Biochemist: The target is an IraD/Gp25-like domain-containing protein from Bacteroidota.

Target sequence: MASFYGTGWSFPPAFDNVPGEAATVSDLVDIQESLQILLGTRPGERIMQPGYGCNLDQLLFEPLTTTLKTYMKHVIESAILYHESRIKVDTVELSESSEVEGLVLIQIAYTVRANNSRFNFVYPYYKNEKSG

Starting minibinder: SNDDAIKDQKYFARKLDELIDGVDSIIKEQPKLSKLEQSLLSTVITFIEGAIKNGDKQEILDKKLVKKYTKKAKKLRKKFEIKVKYQ

Computed backbone of the complex, before any changes:
Amino acid sequence: MASFYGTGWSFPPAFDNVPGEAATVSDLVDIQESLQILLGTRPGERIMQPGYGCNLDQLLFEPLTTTLKTYMKHVIESAILYHESRIKVDTVELSESSEVEGLVLIQIAYTVRANNSRFNFVYPYYKNEKSG
Amino acid sequence: SNDDAIKDQKYFARKLDELIDGVDSIIKEQPKLSKLEQSLLSTVITFIEGAIKNGDKQEILDKKLVKKYTKKAKKLRKKFEIKVKYQ
């Protein structure tokens, strides 16, 4: 996201005095990157934070049944609750793509605590690339 | 504001209840847990424990709720460990 100051916004300090709006835009980008990193990091990959991450490799071992979806929903929700407290998770849904073989879509609907804005985040998990 | 803090605490507590109850129901209802299921549940329990500590540190959960959920998480982990050991 572009800076509020570097794009011809040489207007009154009111932009400097709306810290919630500027922080919300920067926080939104940080939150999306945080979710991307959390879901893409296996526990143990961060030497300084070995408990950080979310192990999605279980998706490689079994068909995406209702039972596995329930387990993975719990894994994802608890990881976010622990590692990304800036959001409230509304839903987590897992589905197989009808268009791309071996693609599991993890869809997270969430609300940003600071401004109550609602967003959807989609994390593509590629079983074929992980297996190679 | 005070209203936002109350809503944040209620959300956090509701999610902890849902996760704890979800894991507890699985432990009670499944005759045996596969190695995969054991790994997934162990992960969720570990994250529940971490979330409680983080909720305390960030002052999202008041001390009464921290004590409540710490106790519930300890009981949940003990149930899980007994289930794994004796199934």

All structures and binding effects here are computed predictions, not measurements.

The first mutant combines F47N and Q58L in binder helix 2. Phe47 rests on target Ser78, Ala79 and Tyr82, and binder Gln58 hydrogen-bonds to target Ser85. Does it attach better?

Structural biologist: Yes, far better in the prediction, making it the incumbent. Asn47 hydrogen-bonds to Ser78 and still touches Tyr82, while Leu58 only grazes Ser85. A polar partner may suit Ser78's hydroxyl, though neither substitution appears alone.

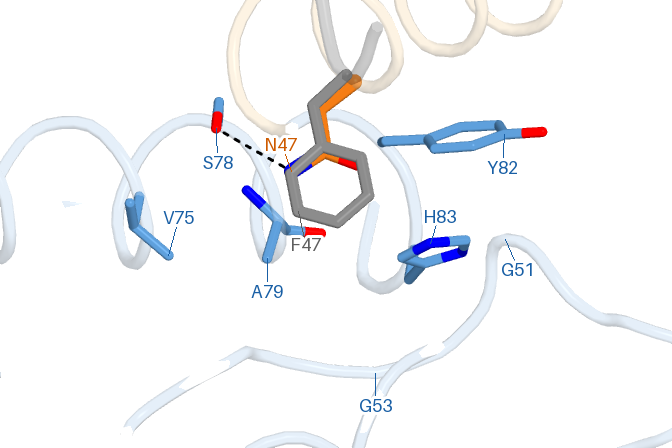
F47N near target Ser78, Ala79 and Tyr82, with the old side chain gray, the new orange and target residues blue. Each close-up shows one of several predicted models, with close polar atoms joined by dashes; some don't hold up in repeat predictions, and the text doesn't count them.

Biochemist: Can L40V with V44A out-bind the incumbent? In helix 2, Leu40 contacts target Gln58, Tyr71 and Val75, and Val44 contacts target His74 and Val75.

Structural biologist: No, it is predicted to fall far short. Val40 keeps those partners, but Ala44 loses both of its own, and binder Leu41 leaves Tyr71. The smaller side chains probably underfill this hydrophobic patch.

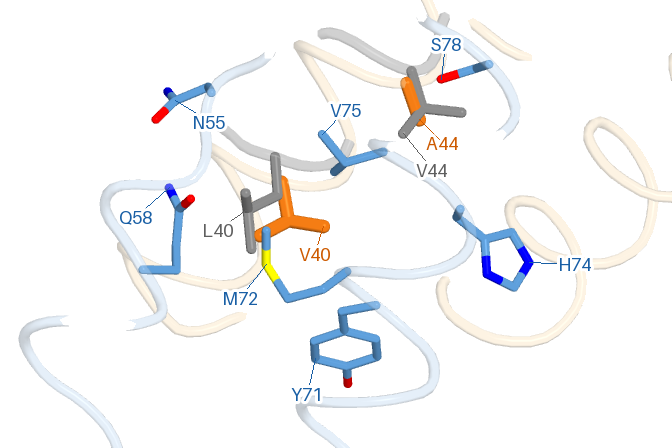
L40V and V44A near target Tyr71, His74 and Val75.

Biochemist: In helix 1, Asp4 brushes target Asn116, while Lys15 salt-bridges target Glu77, touches Leu81 and hydrogen-bonds to Val89's backbone. Is D4K with K15N a gain, a loss or neutral?

Structural biologist: A large predicted loss. Lys4 has no stable partner, Asn15 retains only Leu81, and binder Tyr11 also loses its hydrogen bond to Val89. Short, uncharged asparagine cannot replace the salt bridge, a plausible cause.

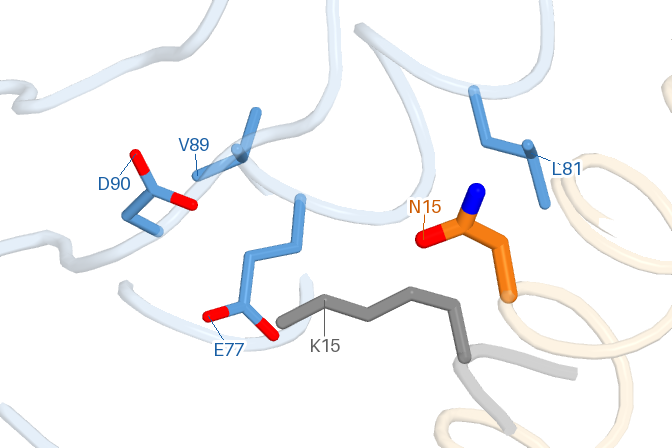
K15N near target Glu77, Leu81 and Val89.

Biochemist: Evaluate G55L with T70S. Neither Gly55 in helix 2 nor Thr70 in helix 3 touches the target steadily.

Structural biologist: A better binder by prediction, and the new incumbent. Both positions remain off the interface. Binder Phe12 gains target Arg113, while Lys15 loses its Val89 hydrogen bond and Leu41 leaves target Tyr71. These contacts offer no clear explanation, though leucine favors a helix more than glycine does.

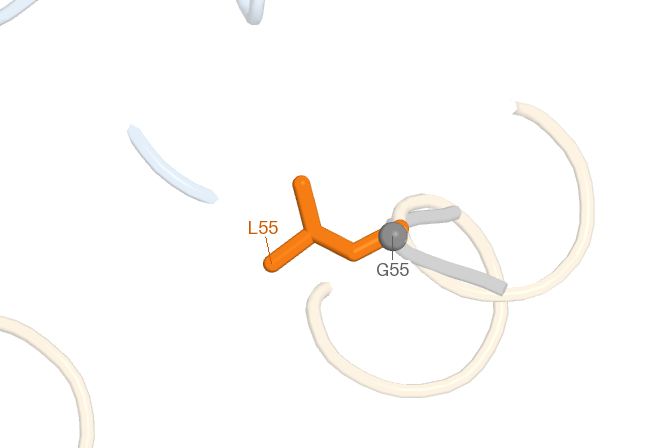
G55L, with no target residue near enough to draw.

Biochemist: In helix 2, Thr43 grazes target Val75, and Ala51 sits against target Leu81 and Tyr82. Do T43R and A51R improve attachment?

Structural biologist: No, predicted attachment is much poorer, with no reliable binding arrangement. A long, charged arginine may not fit where alanine nestles, though Arg43 could also be responsible.

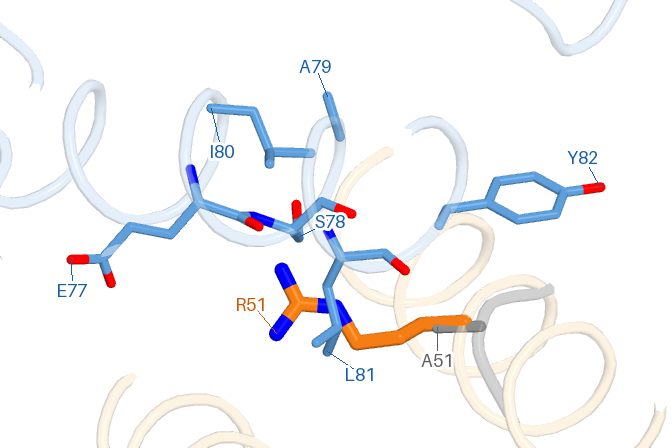
A51R overlaid on the earlier pose, near target Leu81 and Tyr82.

Biochemist: Can L40F with G50Y beat the incumbent? Leu40 lies on target Gln58, Tyr71 and Val75, and Gly50, also in helix 2, skims target Tyr82.

Structural biologist: No, it trails badly in the prediction. Phe40 trades Gln58 for target Leu68, and Tyr50 leans on Tyr82, which binder Asn47 stops touching. Either ring may disturb an already snug fit.

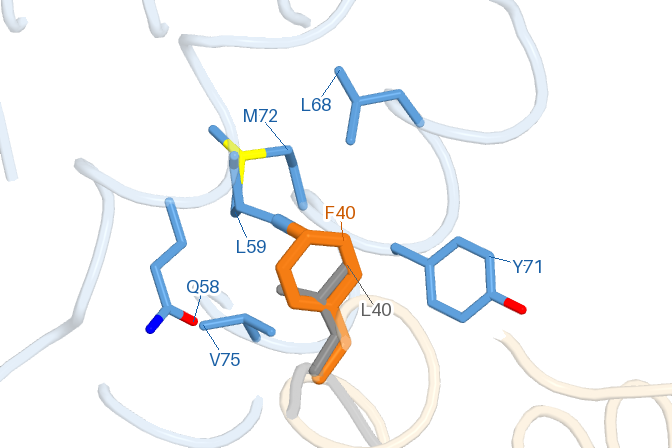
L40F near target Gln58, Leu68, Tyr71 and Val75.

Biochemist: How would you label Y11F with L19W, in helix 1? Tyr11 contacts target Lys88 and Val89, hydrogen-bonding to the latter's backbone. Leu19 touches target His74 and Ser78.

Structural biologist: A large computed loss, with a different pose. Phe11 adds target Leu81 but lacks the hydrogen-bonding hydroxyl. Trp19 keeps His74, reaches Leu81 and hydrogen-bonds to target Glu77. Those new contacts may come at the expense of the original fit.

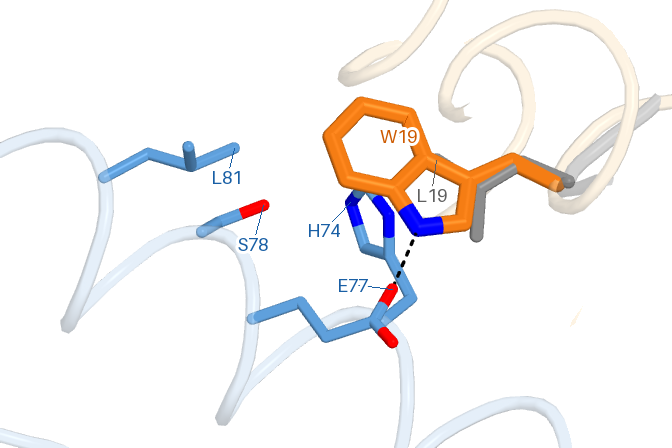
L19W near target His74, Glu77 and Leu81, with the old binder overlaid on the new pose.

Biochemist: In helix 2, Glu37 and Asn47 hydrogen-bond to target Tyr71 and Ser78, respectively. Is E37A with N47L better, worse or equivalent?

Structural biologist: Much worse, as modelled. Ala37 still touches Tyr71, and Leu47 covers target Ser78, Ala79 and Tyr82, as the original phenylalanine does. Both hydrogen bonds vanish, suggesting that nonpolar contact cannot replace at least one of them.

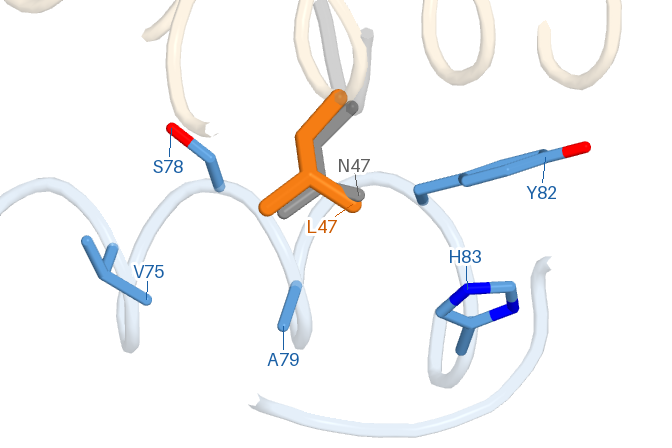
N47L near target Ser78, Ala79 and Tyr82.

Biochemist: Gly50 lightly touches target Tyr82, and binder loop residue Leu61 has no regular partner. Does the G50N, L61F mutant attach better?

Structural biologist: No, it is expected to attach far less well. Neither new residue engages the target, yet the pose shifts, breaking binder Lys15's salt bridge to target Glu77 and separating Asn47 from Tyr82. The effect seems indirect, and its source is unclear.

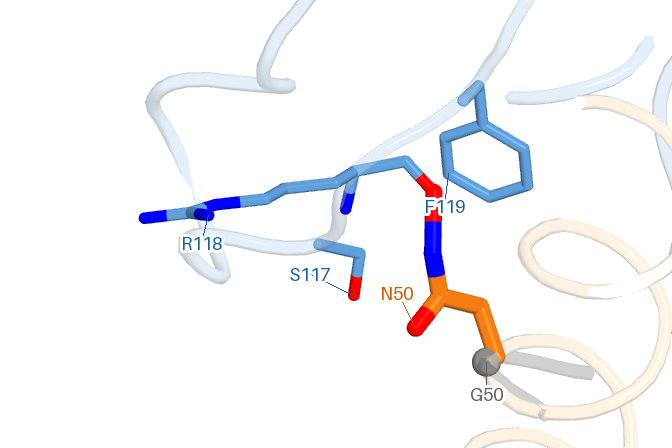
G50N near target Ser117, Arg118 and Phe119, with the old binder overlaid on the new pose.

Biochemist: Can Y11L with V44I out-bind the incumbent? Tyr11 hydrogen-bonds to target Val89, and Val44 meets target His74 and Val75.

Structural biologist: No, the prediction puts it far behind, without a trustworthy pose. Leucine cannot make tyrosine's hydrogen bond, and isoleucine's extra carbon may crowd the target helix.

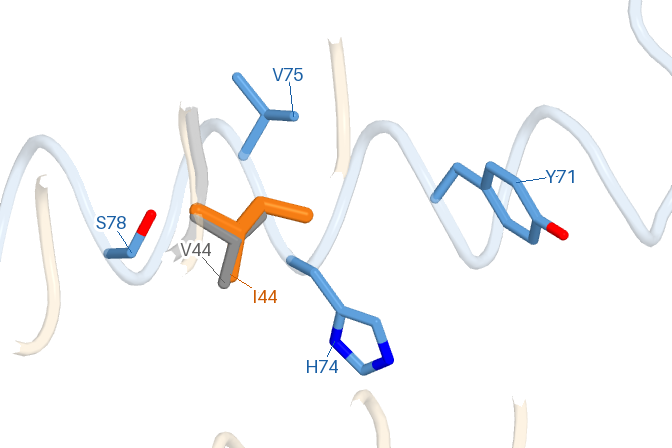
V44I overlaid on the earlier pose, near target His74 and Val75.

Biochemist: Gain, loss or neutral for Y11S with I26Y? In helix 1, Tyr11 lies along target Lys88 and Val89, and Ile26 against target Tyr71.

Structural biologist: A heavy predicted loss, leaving the pose uncertain. Serine has a hydroxyl but probably lacks the reach, and Tyr26 may be too bulky beside Tyr71.

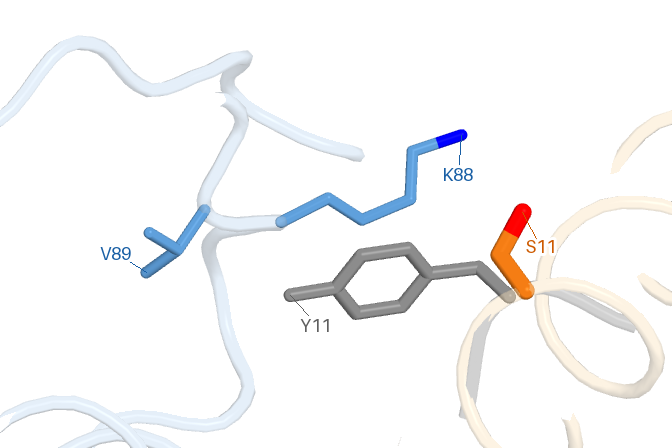
Y11S overlaid on the earlier pose, near target Lys88 and Val89.

Biochemist: Evaluate D4M with V44Q. Asp4 skims target Asn116, and Val44 rests on target His74 and Val75.

Structural biologist: A far worse binder by computation, in a shifted pose. Met4 brushes target Arg113 and Ala114. Gln44 keeps valine's partners, but a longer, polar side chain probably suits that hydrophobic spot poorly.

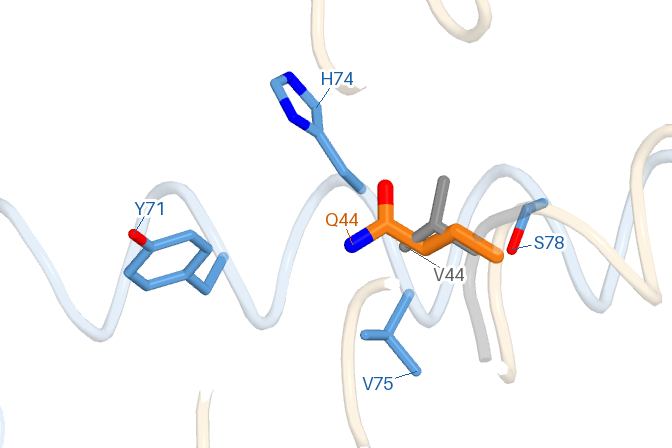
V44Q near target Tyr71, His74 and Val75.

Biochemist: Leu19 contacts target His74 and Ser78, and Leu36 in helix 2 contacts target Gln58 and Glu62. Do L19R and L36F strengthen attachment?

Structural biologist: No, modelled attachment drops sharply, and no dependable pose emerges. Both replacements are larger and one adds charge, so either might disrupt the packing.

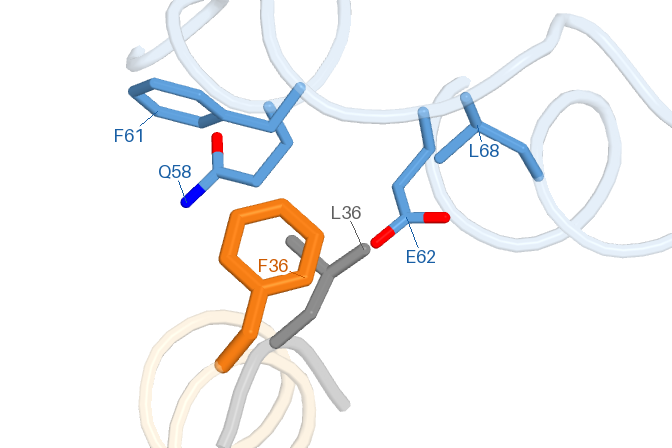
L36F overlaid on the earlier pose, near target Gln58 and Glu62.

Biochemist: Can Q30S with N54L outdo the incumbent? Loop residue Gln30 grazes target Tyr71. Asn54 in helix 2 touches target Tyr82 and hydrogen-bonds to its backbone.

Structural biologist: No, it is predicted to lag far behind, with its placement unresolved. Losing Asn54's hydrogen bond seems the likelier cause, since Gln30 makes so little contact.

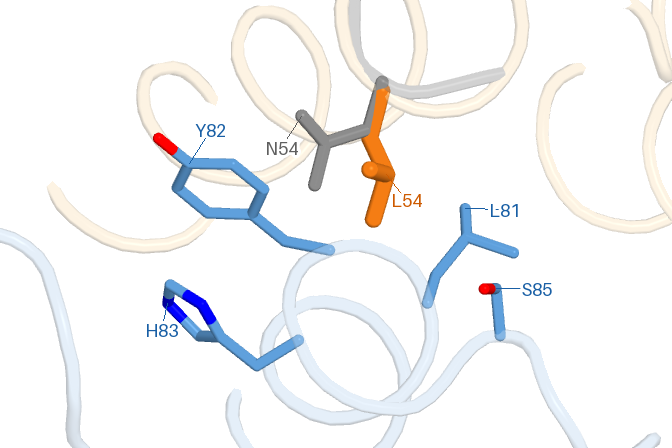
N54L overlaid on the earlier pose, near target Leu81 and Tyr82.

Biochemist: What label fits F12Y with E37K? Phe12 in helix 1 contacts target Leu81, Ser85 and Arg113, and Glu37 hydrogen-bonds to target Tyr71.

Structural biologist: A large predicted loss, with no credible pose. Lysine cannot accept a hydrogen bond as glutamate can, and Tyr12 may bury a hydroxyl without a partner.

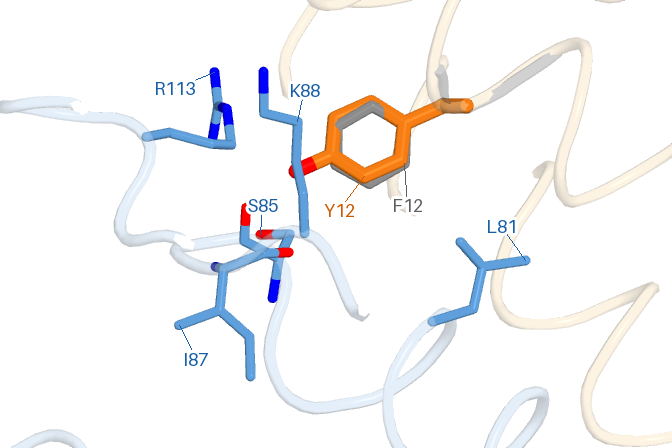
F12Y overlaid on the earlier pose, near target Leu81, Ser85 and Arg113.

Biochemist: Is D4T with L58A better, worse or equivalent? Asp4 and Leu58 only brush target Asn116 and Ser85, respectively.

Structural biologist: Equivalent in the prediction, so the incumbent stays. Neither replacement holds a contact, suggesting that those glancing touches contribute little.

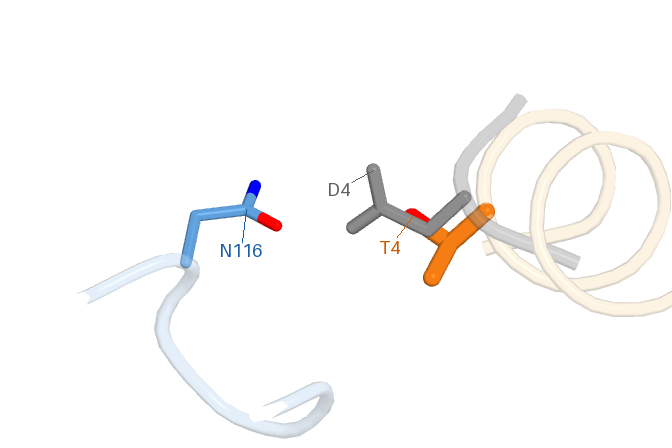
D4T near target Asn116.

Biochemist: Gly22 in helix 1 skims target His74, as Leu58 does target Ser85. Do G22S and L58N make it attach better?

Structural biologist: No, predicted attachment is about the same, and neither is kept. Ser22 hydrogen-bonds to His74, Asn58 grazes Ser85, and binder Leu41 regains target Tyr71. An extra hydrogen bond may merely repay the cost of displacing water.

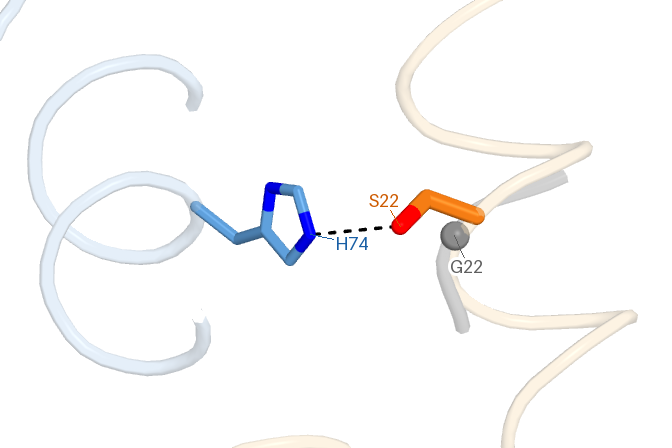
G22S near target His74.

Biochemist: Can L40E with A51V out-bind the incumbent? Leu40 touches target Gln58, Tyr71 and Val75, and Ala51 touches target Leu81 and Tyr82.

Structural biologist: No, it falls far short by prediction and finds no convincing pose. Glutamate would put a charge on a largely hydrophobic patch, and branched valine may crowd alanine's space.

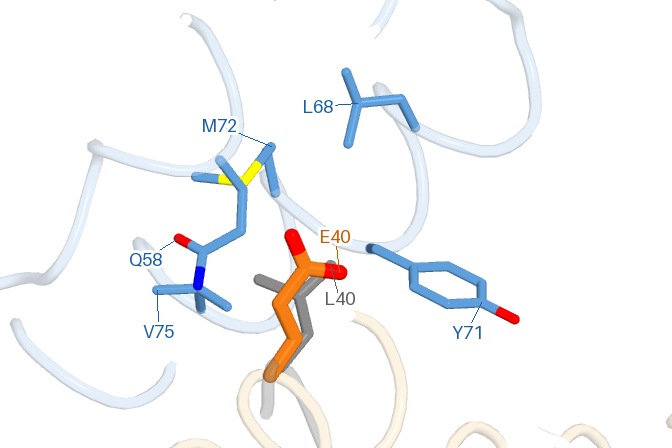
L40E overlaid on the earlier pose, near target Gln58, Tyr71 and Val75.

Biochemist: Which design is best overall, and what does this target want?

Structural biologist: The incumbent, carrying F47N, G55L, Q58L and T70S, has a confident pose and is predicted to bind far better than the start.

Final sequence: SNDDAIKDQKYFARKLDELIDGVDSIIKEQPKLSKLEQSLLSTVITNIEGAIKNLDKLEILDKKLVKKYSKKAKKLRKKFEIKVKYQ

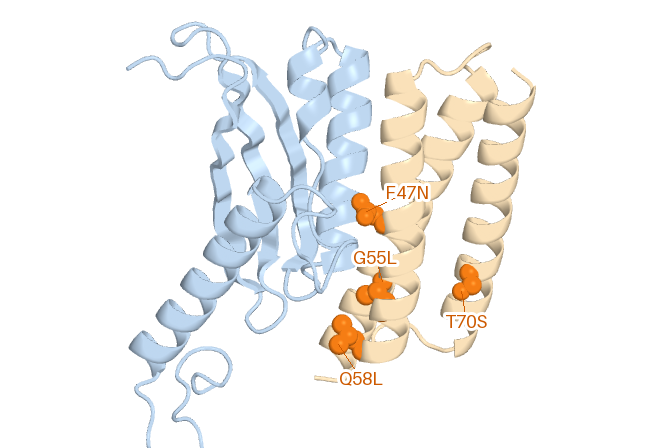
The final complex, with the target pale blue, the binder pale orange and the changed side chains as orange spheres.

Structural biologist: The predictions favor closely fitted hydrophobic side chains along the target helix bearing Tyr71, His74, Val75 and Leu81: binder Phe12, Leu16, Leu19, Ile26, Leu40, Val44 and a small Ala51. Binder Leu36 extends this surface to target Gln58 and Glu62.

They also favor specific polar partners. Binder Glu37 and Asn47 hydrogen-bond to target Tyr71 and Ser78, and binder Tyr11 and Asn54 to the backbones of target Val89 and Tyr82. Binder Lys15 salt-bridges target Glu77, while binder Asp8 pairs with target Lys88 and Arg113. Binder position 58 appears tolerant, as does position 4 for threonine.

Because substitutions come in pairs, individual roles remain inferences. Still, the predictions argue against resizing or charging the hydrophobic contacts, replacing Gly50 with something larger, or giving up the polar partners at binder positions 11, 15, 37, 47 and 54.